Student: A tryptophan sits in a loop of the site on our target, a galectin or possibly one domain of it. The binder is a nanobody, and both chains are numbered sequentially, without an antibody scheme.

Target: MFLFSWVIVVTHLNIQPGDHIELKGQVAPDAKSFAVNLGRSGLDLALYFNPRFESQGDAWTIVCNSLQKGEWGEEQREPRFPFQQGQEGKMTFSFDAQEMCVTLQEHLELTFPNRLGLETISFLSVEGDFKVTSLKFK

Starting nanobody: QLQLVESGGGLVQAGGSLRLSCTASGSPSTMGWFRQGPGKEREFVASIVVAIGGTYYADSVKGRFTISRDNAKNTLYLQMNSLKSEDTAVYYCAALRKQNDIPPKVHWGKGTRVTVSS

Computed backbone of the complex, before any changes:
Amino acid sequence: MFLFSWVIVVTHLNIQPGDHIELKGQVAPDAKSFAVNLGRSGLDLALYFNPRFESQGDAWTIVCNSLQKGEWGEEQREPRFPFQQGQEGKMTFSFDAQEMCVTLQEHLELTFPNRLGLETISFLSVEGDFKVTSLKFK
Amino acid sequence: QLQLVESGGGLVQAGGSLRLSCTASGSPSTMGWFRQGPGKEREFVASIVVAIGGTYYADSVKGRFTISRDNAKNTLYLQMNSLKSEDTAVYYCAALRKQNDIPPKVHWGKGTRVTVSS
Repeated sequence: MFLFSWVIVVTHLNIQPGDHIELKGQVAPDAKSFAVNLGRSGLDLALYFNPRFESQGDAWTIVCNSLQKGEWGEEQREPRFPFQQGQEGKMTFSFDAQEMCVTLQEHLELTFPNRLGLETISFLSVEGDFKVTSLKFK
Repeated sequence: QLQLVESGGGLVQAGGSLRLSCTASGSPSTMGWFRQGPGKEREFVASIVVAIGGTYYADSVKGRFTISRDNAKNTLYLQMNSLKSEDTAVYYCAALRKQNDIPPKVHWGKGTRVTVSS
């Protein structure tokens, strides 16, 4: 079993509605899952974006959720799965007052409700079986 | 398991200061404070990422509260200055443990009461 033990954390962000966060990296050859977290802090997440290759009884499924007031909300699942173990992954994140948006390869776009009502994103982290190679804010 | 014990709550006059402590019995990756005032929902106060010391604050406490951590004692602190009556609440320590839980599990303390009197 091969896991990236790194946690990438970016703090003191001031991401506004309509701004874009572009994230590229390498999915581990034996990846089980990884997560991209966006919010106010690690305990206050507007988006928990969790591609699962083989994890928690899921296979090839993207799970999205929120962590609000210390509680996980209702999960949203997306079965379209553009990531491949051992390959590069590209994700672009944005948001507005109504929703979080993720643009993936093959013109796949995901939306997730902006449950927290945050007007800015100040925290980003990436964890799990994904090695970040590029992070751009536009 | 990750266990969290808060202390330091009490009665304080408006304008005063109080310092809360939270000792962890495990290896947290992120620690923070939430609070719940009378008749209100629990709300985020502040957090710190253990590995890098990155801190985050709710707008209502910025400039008045300071979160910090003593790594040797595995203890989280919340220094509360310029206290206001609206800061009256039970304050809860919260943490995510270092392991890769999926999704990460939030661990809670039992809370410590802070009352701000005029």

Tutor: The structures and binding effects we discuss are all computed, and only experiments could confirm them. Each step alters the best design so far, the incumbent, and is judged against it.

Student: What's the predicted binding outcome of M31F with S47N?

Tutor: The binder's M31 only grazes the target's L43, and its S47 grazes S41 and L43. The prediction is a large reduction, with no reliable bound pose. There may be little room for bigger side chains here, but either replacement could be responsible.

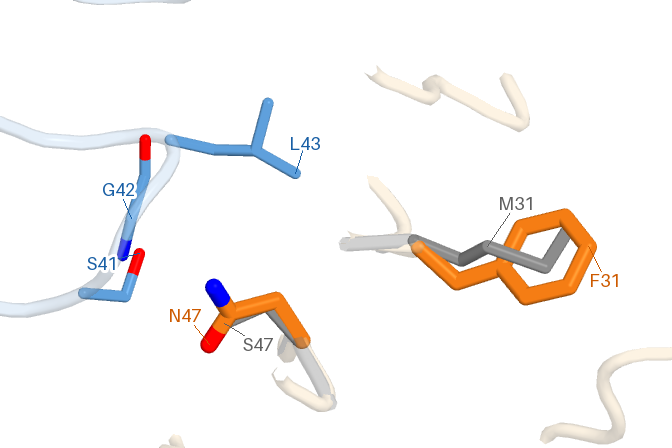
M31F and S47N overlaid on the incumbent's pose, with old side chains gray, new ones orange, and target S41, G42 and L43 blue. Each close-up shows one of several predicted models, with close polar atoms joined by dashes; the description keeps to bonds found in a majority of the models.

Student: What is expected of P104A with V106P?

Tutor: Binder P104 rests against target Y48 and W72, our tryptophan, and its backbone hydrogen-bonds to W72. Binder V106 lies against target L67. Binding is probably much diminished, and the nanobody cannot be placed with confidence. Removing one proline and adding another may reshape the loop that meets those aromatic rings.

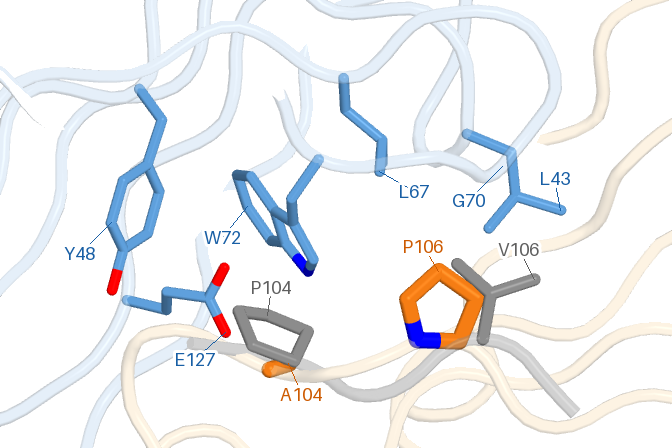
P104A and V106P near target Y48, L67 and W72.

Student: Can a variant with S47T and V106W out-bind the incumbent?

Tutor: S47 skims the target's S41 and L43, while V106 meets its L67. The variant is predicted to fall far short, without a convincing pose. Tryptophan is the more drastic change, though this pair cannot separate the two.

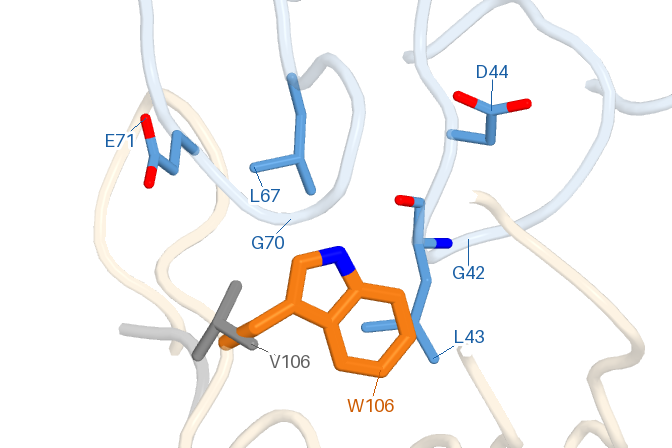
V106W overlaid on the incumbent's pose, near target L43, L67 and G70.

Student: What's the outcome of I102G with V106I?

Tutor: I102 leans on the target's Q56, and V106 on its L67. Computed binding drops sharply, leaving no dependable complex. Glycine removes a side chain and may loosen the loop, while isoleucine may crowd its neighbors. Their shares are unknown.

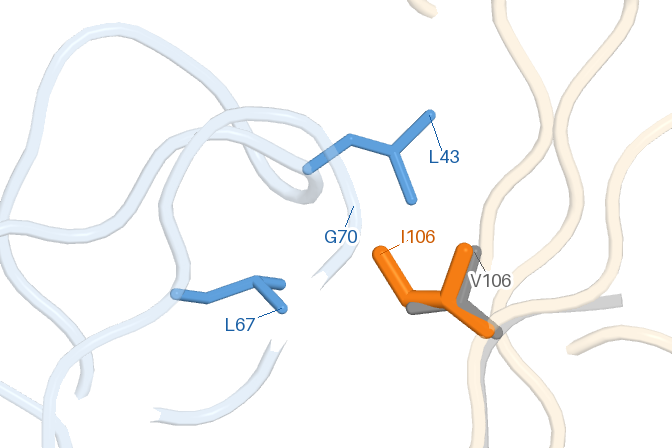
V106I beside target L43, L67 and G70.

Student: What should we expect from V49K with P103T?

Tutor: V49 lightly brushes the target's V9 and F123, and P103 sits against its Y48 and W72. Expect much weaker binding, with the placement unresolved. A charge beside nonpolar residues could be costly, as could losing a proline ring beside aromatic ones.

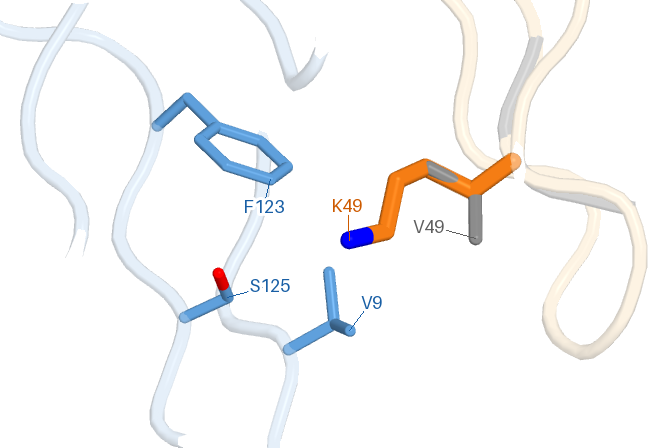
V49K overlaid on the incumbent's pose, near target V9, F123 and S125.

Student: Can V106W alone out-bind the incumbent?

Tutor: Now only the valine touching target L67 changes. No, it falls far short in the prediction, and no trustworthy pose emerges. Tryptophan therefore does the damage without S47T, probably because its double ring is too big for the space.

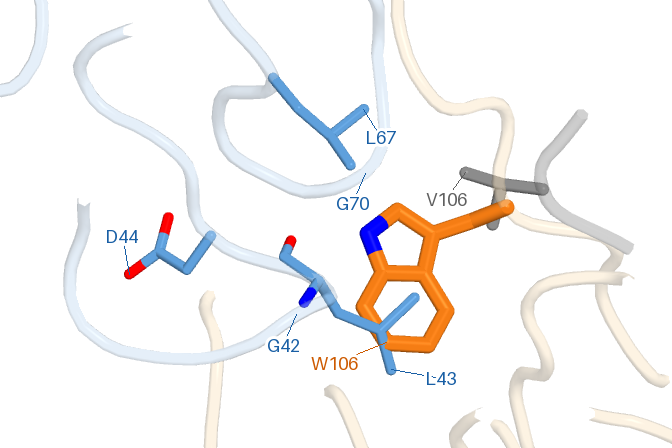
V106W overlaid on the incumbent's pose, near target L43, D44 and L67.

Student: What's the binding outcome of L96Q?

Tutor: The binder's L96 presses against the target's L43. A large reduction is predicted, with no clear docking arrangement. Glutamine is similar in size but polar, so the likely cost is placing an amide against a leucine side chain that cannot hydrogen-bond to it.

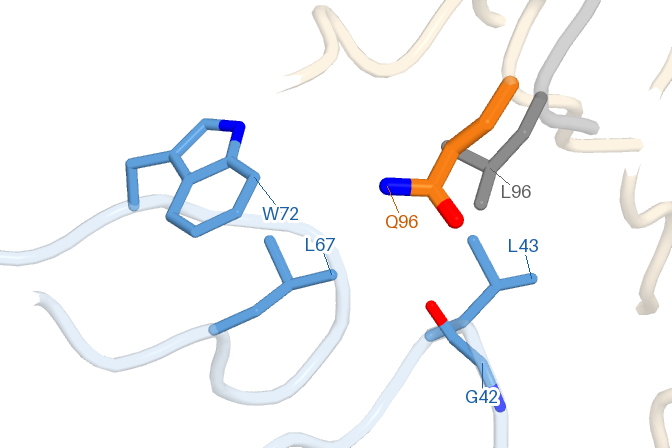
L96Q near target L43, L67 and W72.

Student: What is the expected effect of P103L?

Tutor: This proline lies against target Y48 and W72. Binding is probably greatly diminished, and the modelled placement is unreliable. Leucine is also nonpolar, which suggests that proline's compact shape or its restraint on the backbone is what matters.

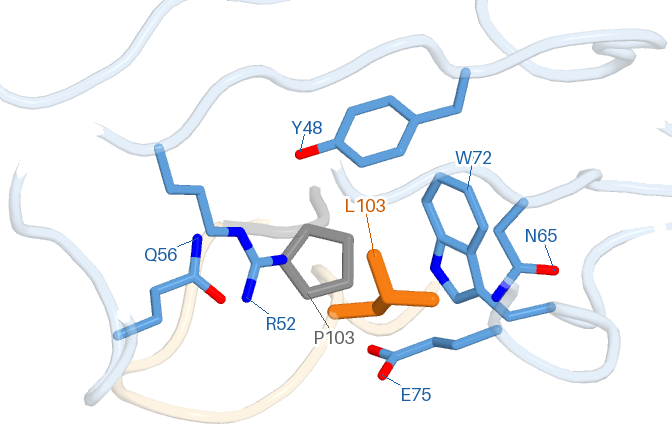
P103L near target Y48, R52 and W72.

Student: Can P103N with V106I beat the incumbent?

Tutor: The proline meets the target's Y48 and W72, and the valine its L67. Predicted binding falls far short, with no settled pose. That fits a need for proline at 103, although V106I may contribute.

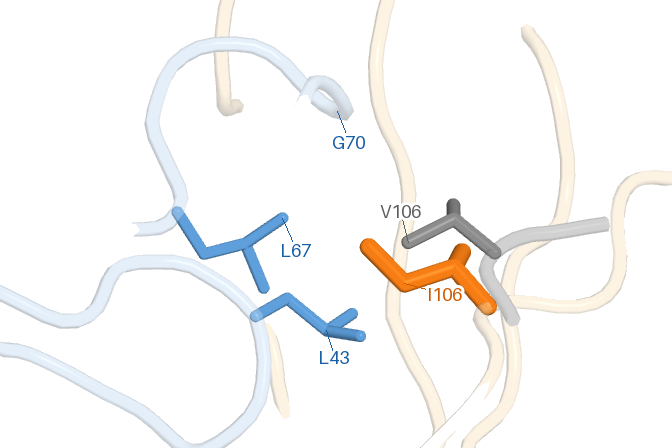
V106I with target L43, L67 and G70.

Student: What's the outcome of T30I?

Tutor: The binder's T30 rests on the target's L43. The prediction is a large improvement, and this variant becomes the incumbent. I30 keeps L43 and also reaches target W6, G42 and F123. Binder S29 picks up W6, while binder I52 loses target V9. Exchanging a hydroxyl for more hydrocarbon probably suits this greasy patch.

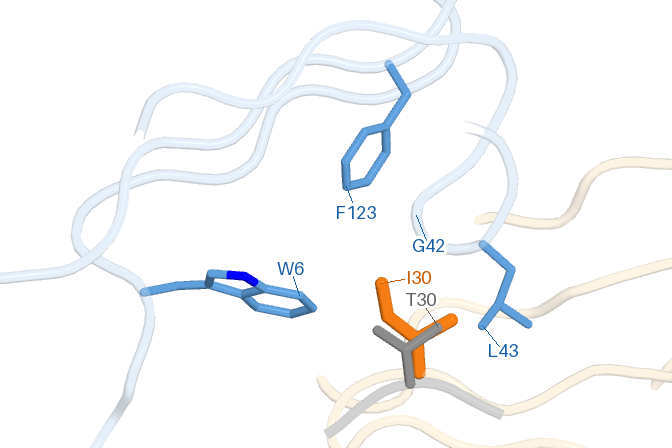
T30I among target W6, G42, L43 and F123.

Student: What is expected of I30M with V50W?

Tutor: I30 covers the patch just described, and V50 has no consistent partner on the target. Binding is probably improved, so both replacements carry forward. M30 holds target G42, L43 and F123 and trades W6 for S41, while binder V106 gains L43. W50 still makes no lasting contact. Flexible methionine may fit the surface better, but an indirect effect of W50 cannot be excluded.

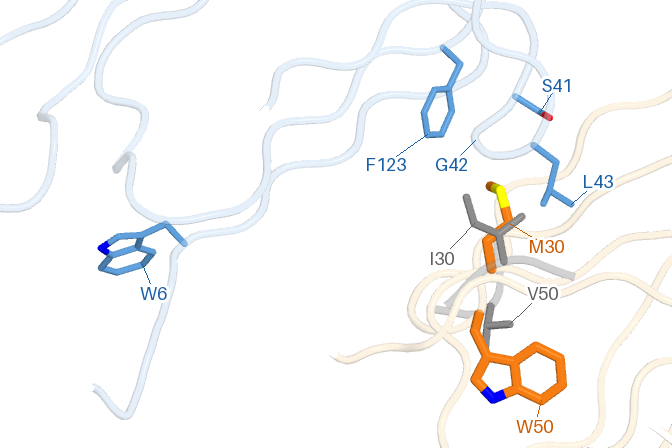
I30M and V50W, shown with target W6, S41, G42, L43 and F123.

Student: Can V49Y out-bind this incumbent?

Tutor: Here the binder's V49 sits against the target's V9. No, it is predicted to fall far short. Tyrosine keeps V9, adds target T11 and F123, and hydrogen-bonds to the backbone of G42, yet binder M30 loses F123. The ring may compete with methionine for that surface. Added contacts need not make a better design.

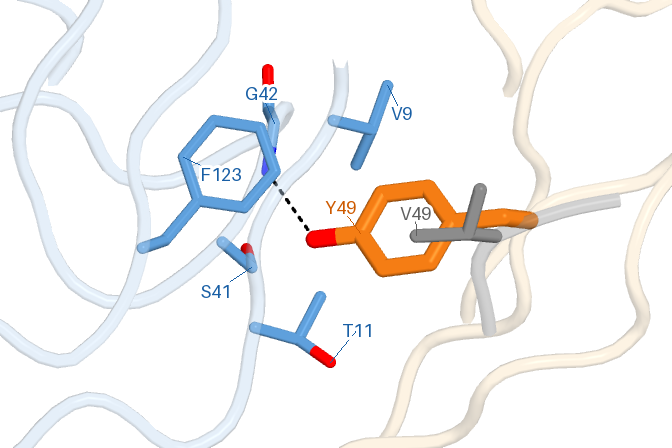
V49Y near target V9, T11, G42 and F123.

Student: What's the outcome of N100L with P103I?

Tutor: N100 scarcely reaches the target's S5, E127 and G128, and P103 lies on its Y48 and W72. Modelled binding is greatly reduced, with no credible pose. Losing the proline could account for that, so we learn little about leucine at 100.

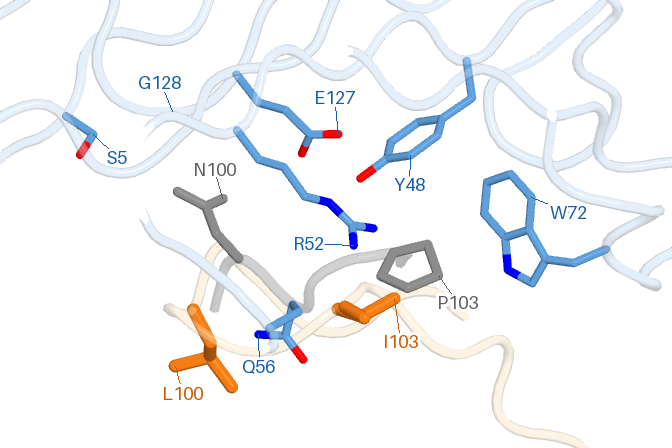
N100L and P103I overlaid on the incumbent's pose, near target Y48, W72 and E127.

Student: What should we expect from I102R?

Tutor: The isoleucine leans on target Q56. Expect greatly diminished binding. Arginine still meets Q56, but the nanobody shifts. Its S47 and I52 gain the target's L43 and V9 respectively, while its M30, Y56 and V106 lose F123, S122 and L43 respectively. The long, charged side chain seems to be accommodated at the expense of packing elsewhere.

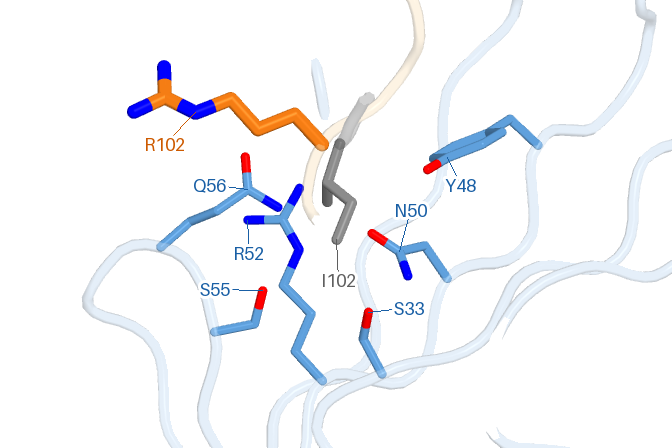
I102R near target R52, S55 and Q56.

Student: Can P103W out-bind the incumbent?

Tutor: Again this is the proline against target Y48 and W72. The variant falls far short in predicted binding, and its position on the target is uncertain. Aromatic rings can stack, but a big one apparently cannot stand in for proline in this loop.

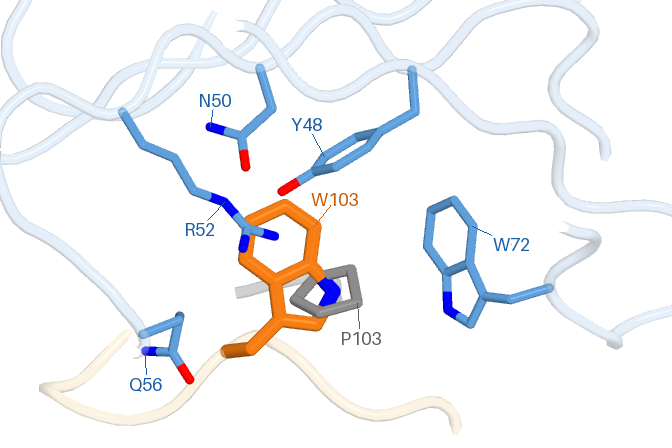
P103W overlaid on the incumbent's pose, near target Y48, R52 and W72.

Student: What's the binding outcome of A94T?

Tutor: The binder's A94 just grazes the target's L43. A reduction is predicted, clear though milder than the earlier losses. Threonine makes the same marginal contact, and binder V106 loses L43. A branched, polar side chain may disturb the packing around that leucine.

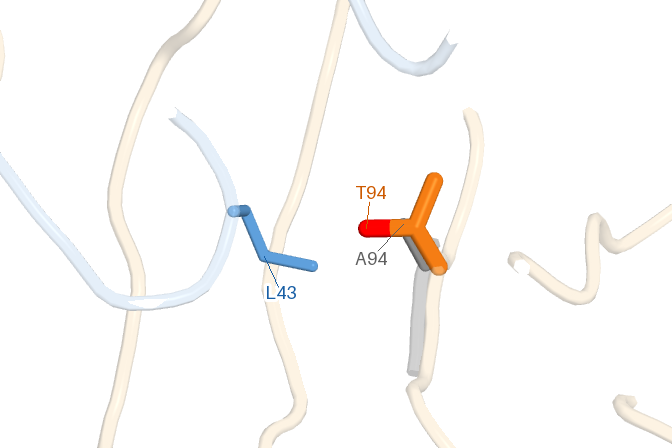
A94T beside target L43.

Student: What is expected of S47H with N100S?

Tutor: Both old residues make only glancing contacts, S47 with target S41 and L43, and N100 with target S5, E127 and G128. Binding is probably much weaker, with no well-defined complex. Histidine may be too bulky, but position 47 never changes alone, so that remains tentative.

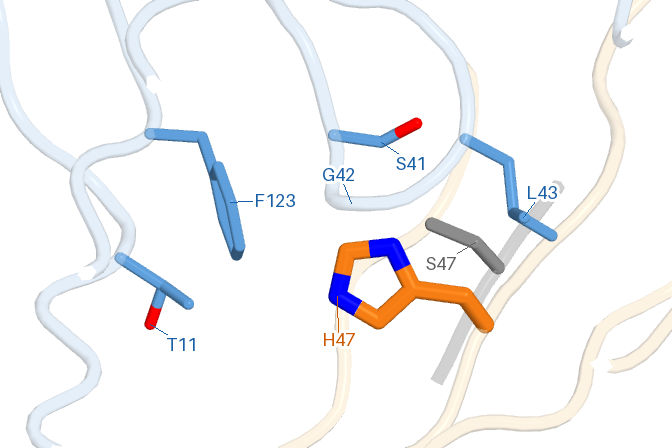
S47H near target S41, G42 and L43.

Student: Can Y56E with N100R out-bind the incumbent?

Tutor: Y56 currently lies against the target's R40 and S122, and N100 hovers near its S5, E127 and G128. Yes, it is predicted to, and both replacements are kept. E56 hydrogen-bonds to target S122 and the backbone of H12. R100 forms a salt bridge with target E127, lies along E127 and G128, and hydrogen-bonds to S33. Binder E41 also gains packing against target K69, and binder F44 against target R40 and D44. Well-matched polar partners probably explain the gain, though neither replacement can take the credit alone.

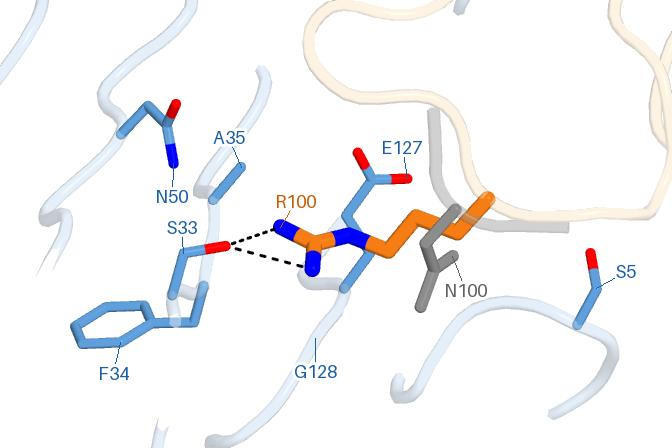
N100R near target S33, E127 and G128.

Student: Which design ranks highest overall?

Tutor: The one carrying T30M, V50W, Y56E and N100R relative to the start. Its predicted binding is far better than the starting nanobody's, and its interface is modelled with confidence.

Its sequence: QLQLVESGGGLVQAGGSLRLSCTASGSPSMMGWFRQGPGKEREFVASIVWAIGGTEYADSVKGRFTISRDNAKNTLYLQMNSLKSEDTAVYYCAALRKQRDIPPKVHWGKGTRVTVSS

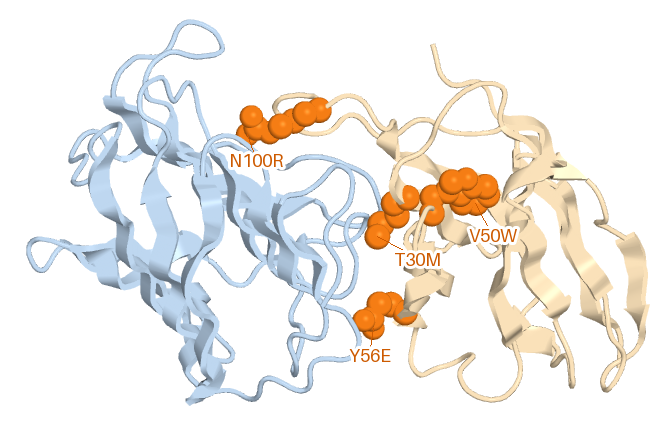
The whole final complex, with the target pale blue, the binder pale orange, and side chains that differ from the start as orange spheres.

Student: So what does this target want from a binder?

Tutor: The predictions favor a nonpolar surround for the target's L43, supplied by binder M30, F34, A94, L96 and V106. At 30 they prefer isoleucine or methionine, hydrophobic and long enough to reach target F123. Against target Y48 and W72 they favor prolines at 103 and 104, with the firmer evidence for 103, and beside target Q56, isoleucine at 102.

Around that core they favor matched polar groups: binder R100 with target E127, binder E56 with target H12 and S122, and salt bridges from binder E41 and R42 to target K69 and E71 respectively. The binder's small S47 also hydrogen-bonds to target S41.

They disfavor replacing P103, putting large aromatics at 49 or 106, arginine at 102, and polar side chains at 94 or 96. Above all, they favor new contacts that leave the packing around the target's L43, F123 and W72 intact.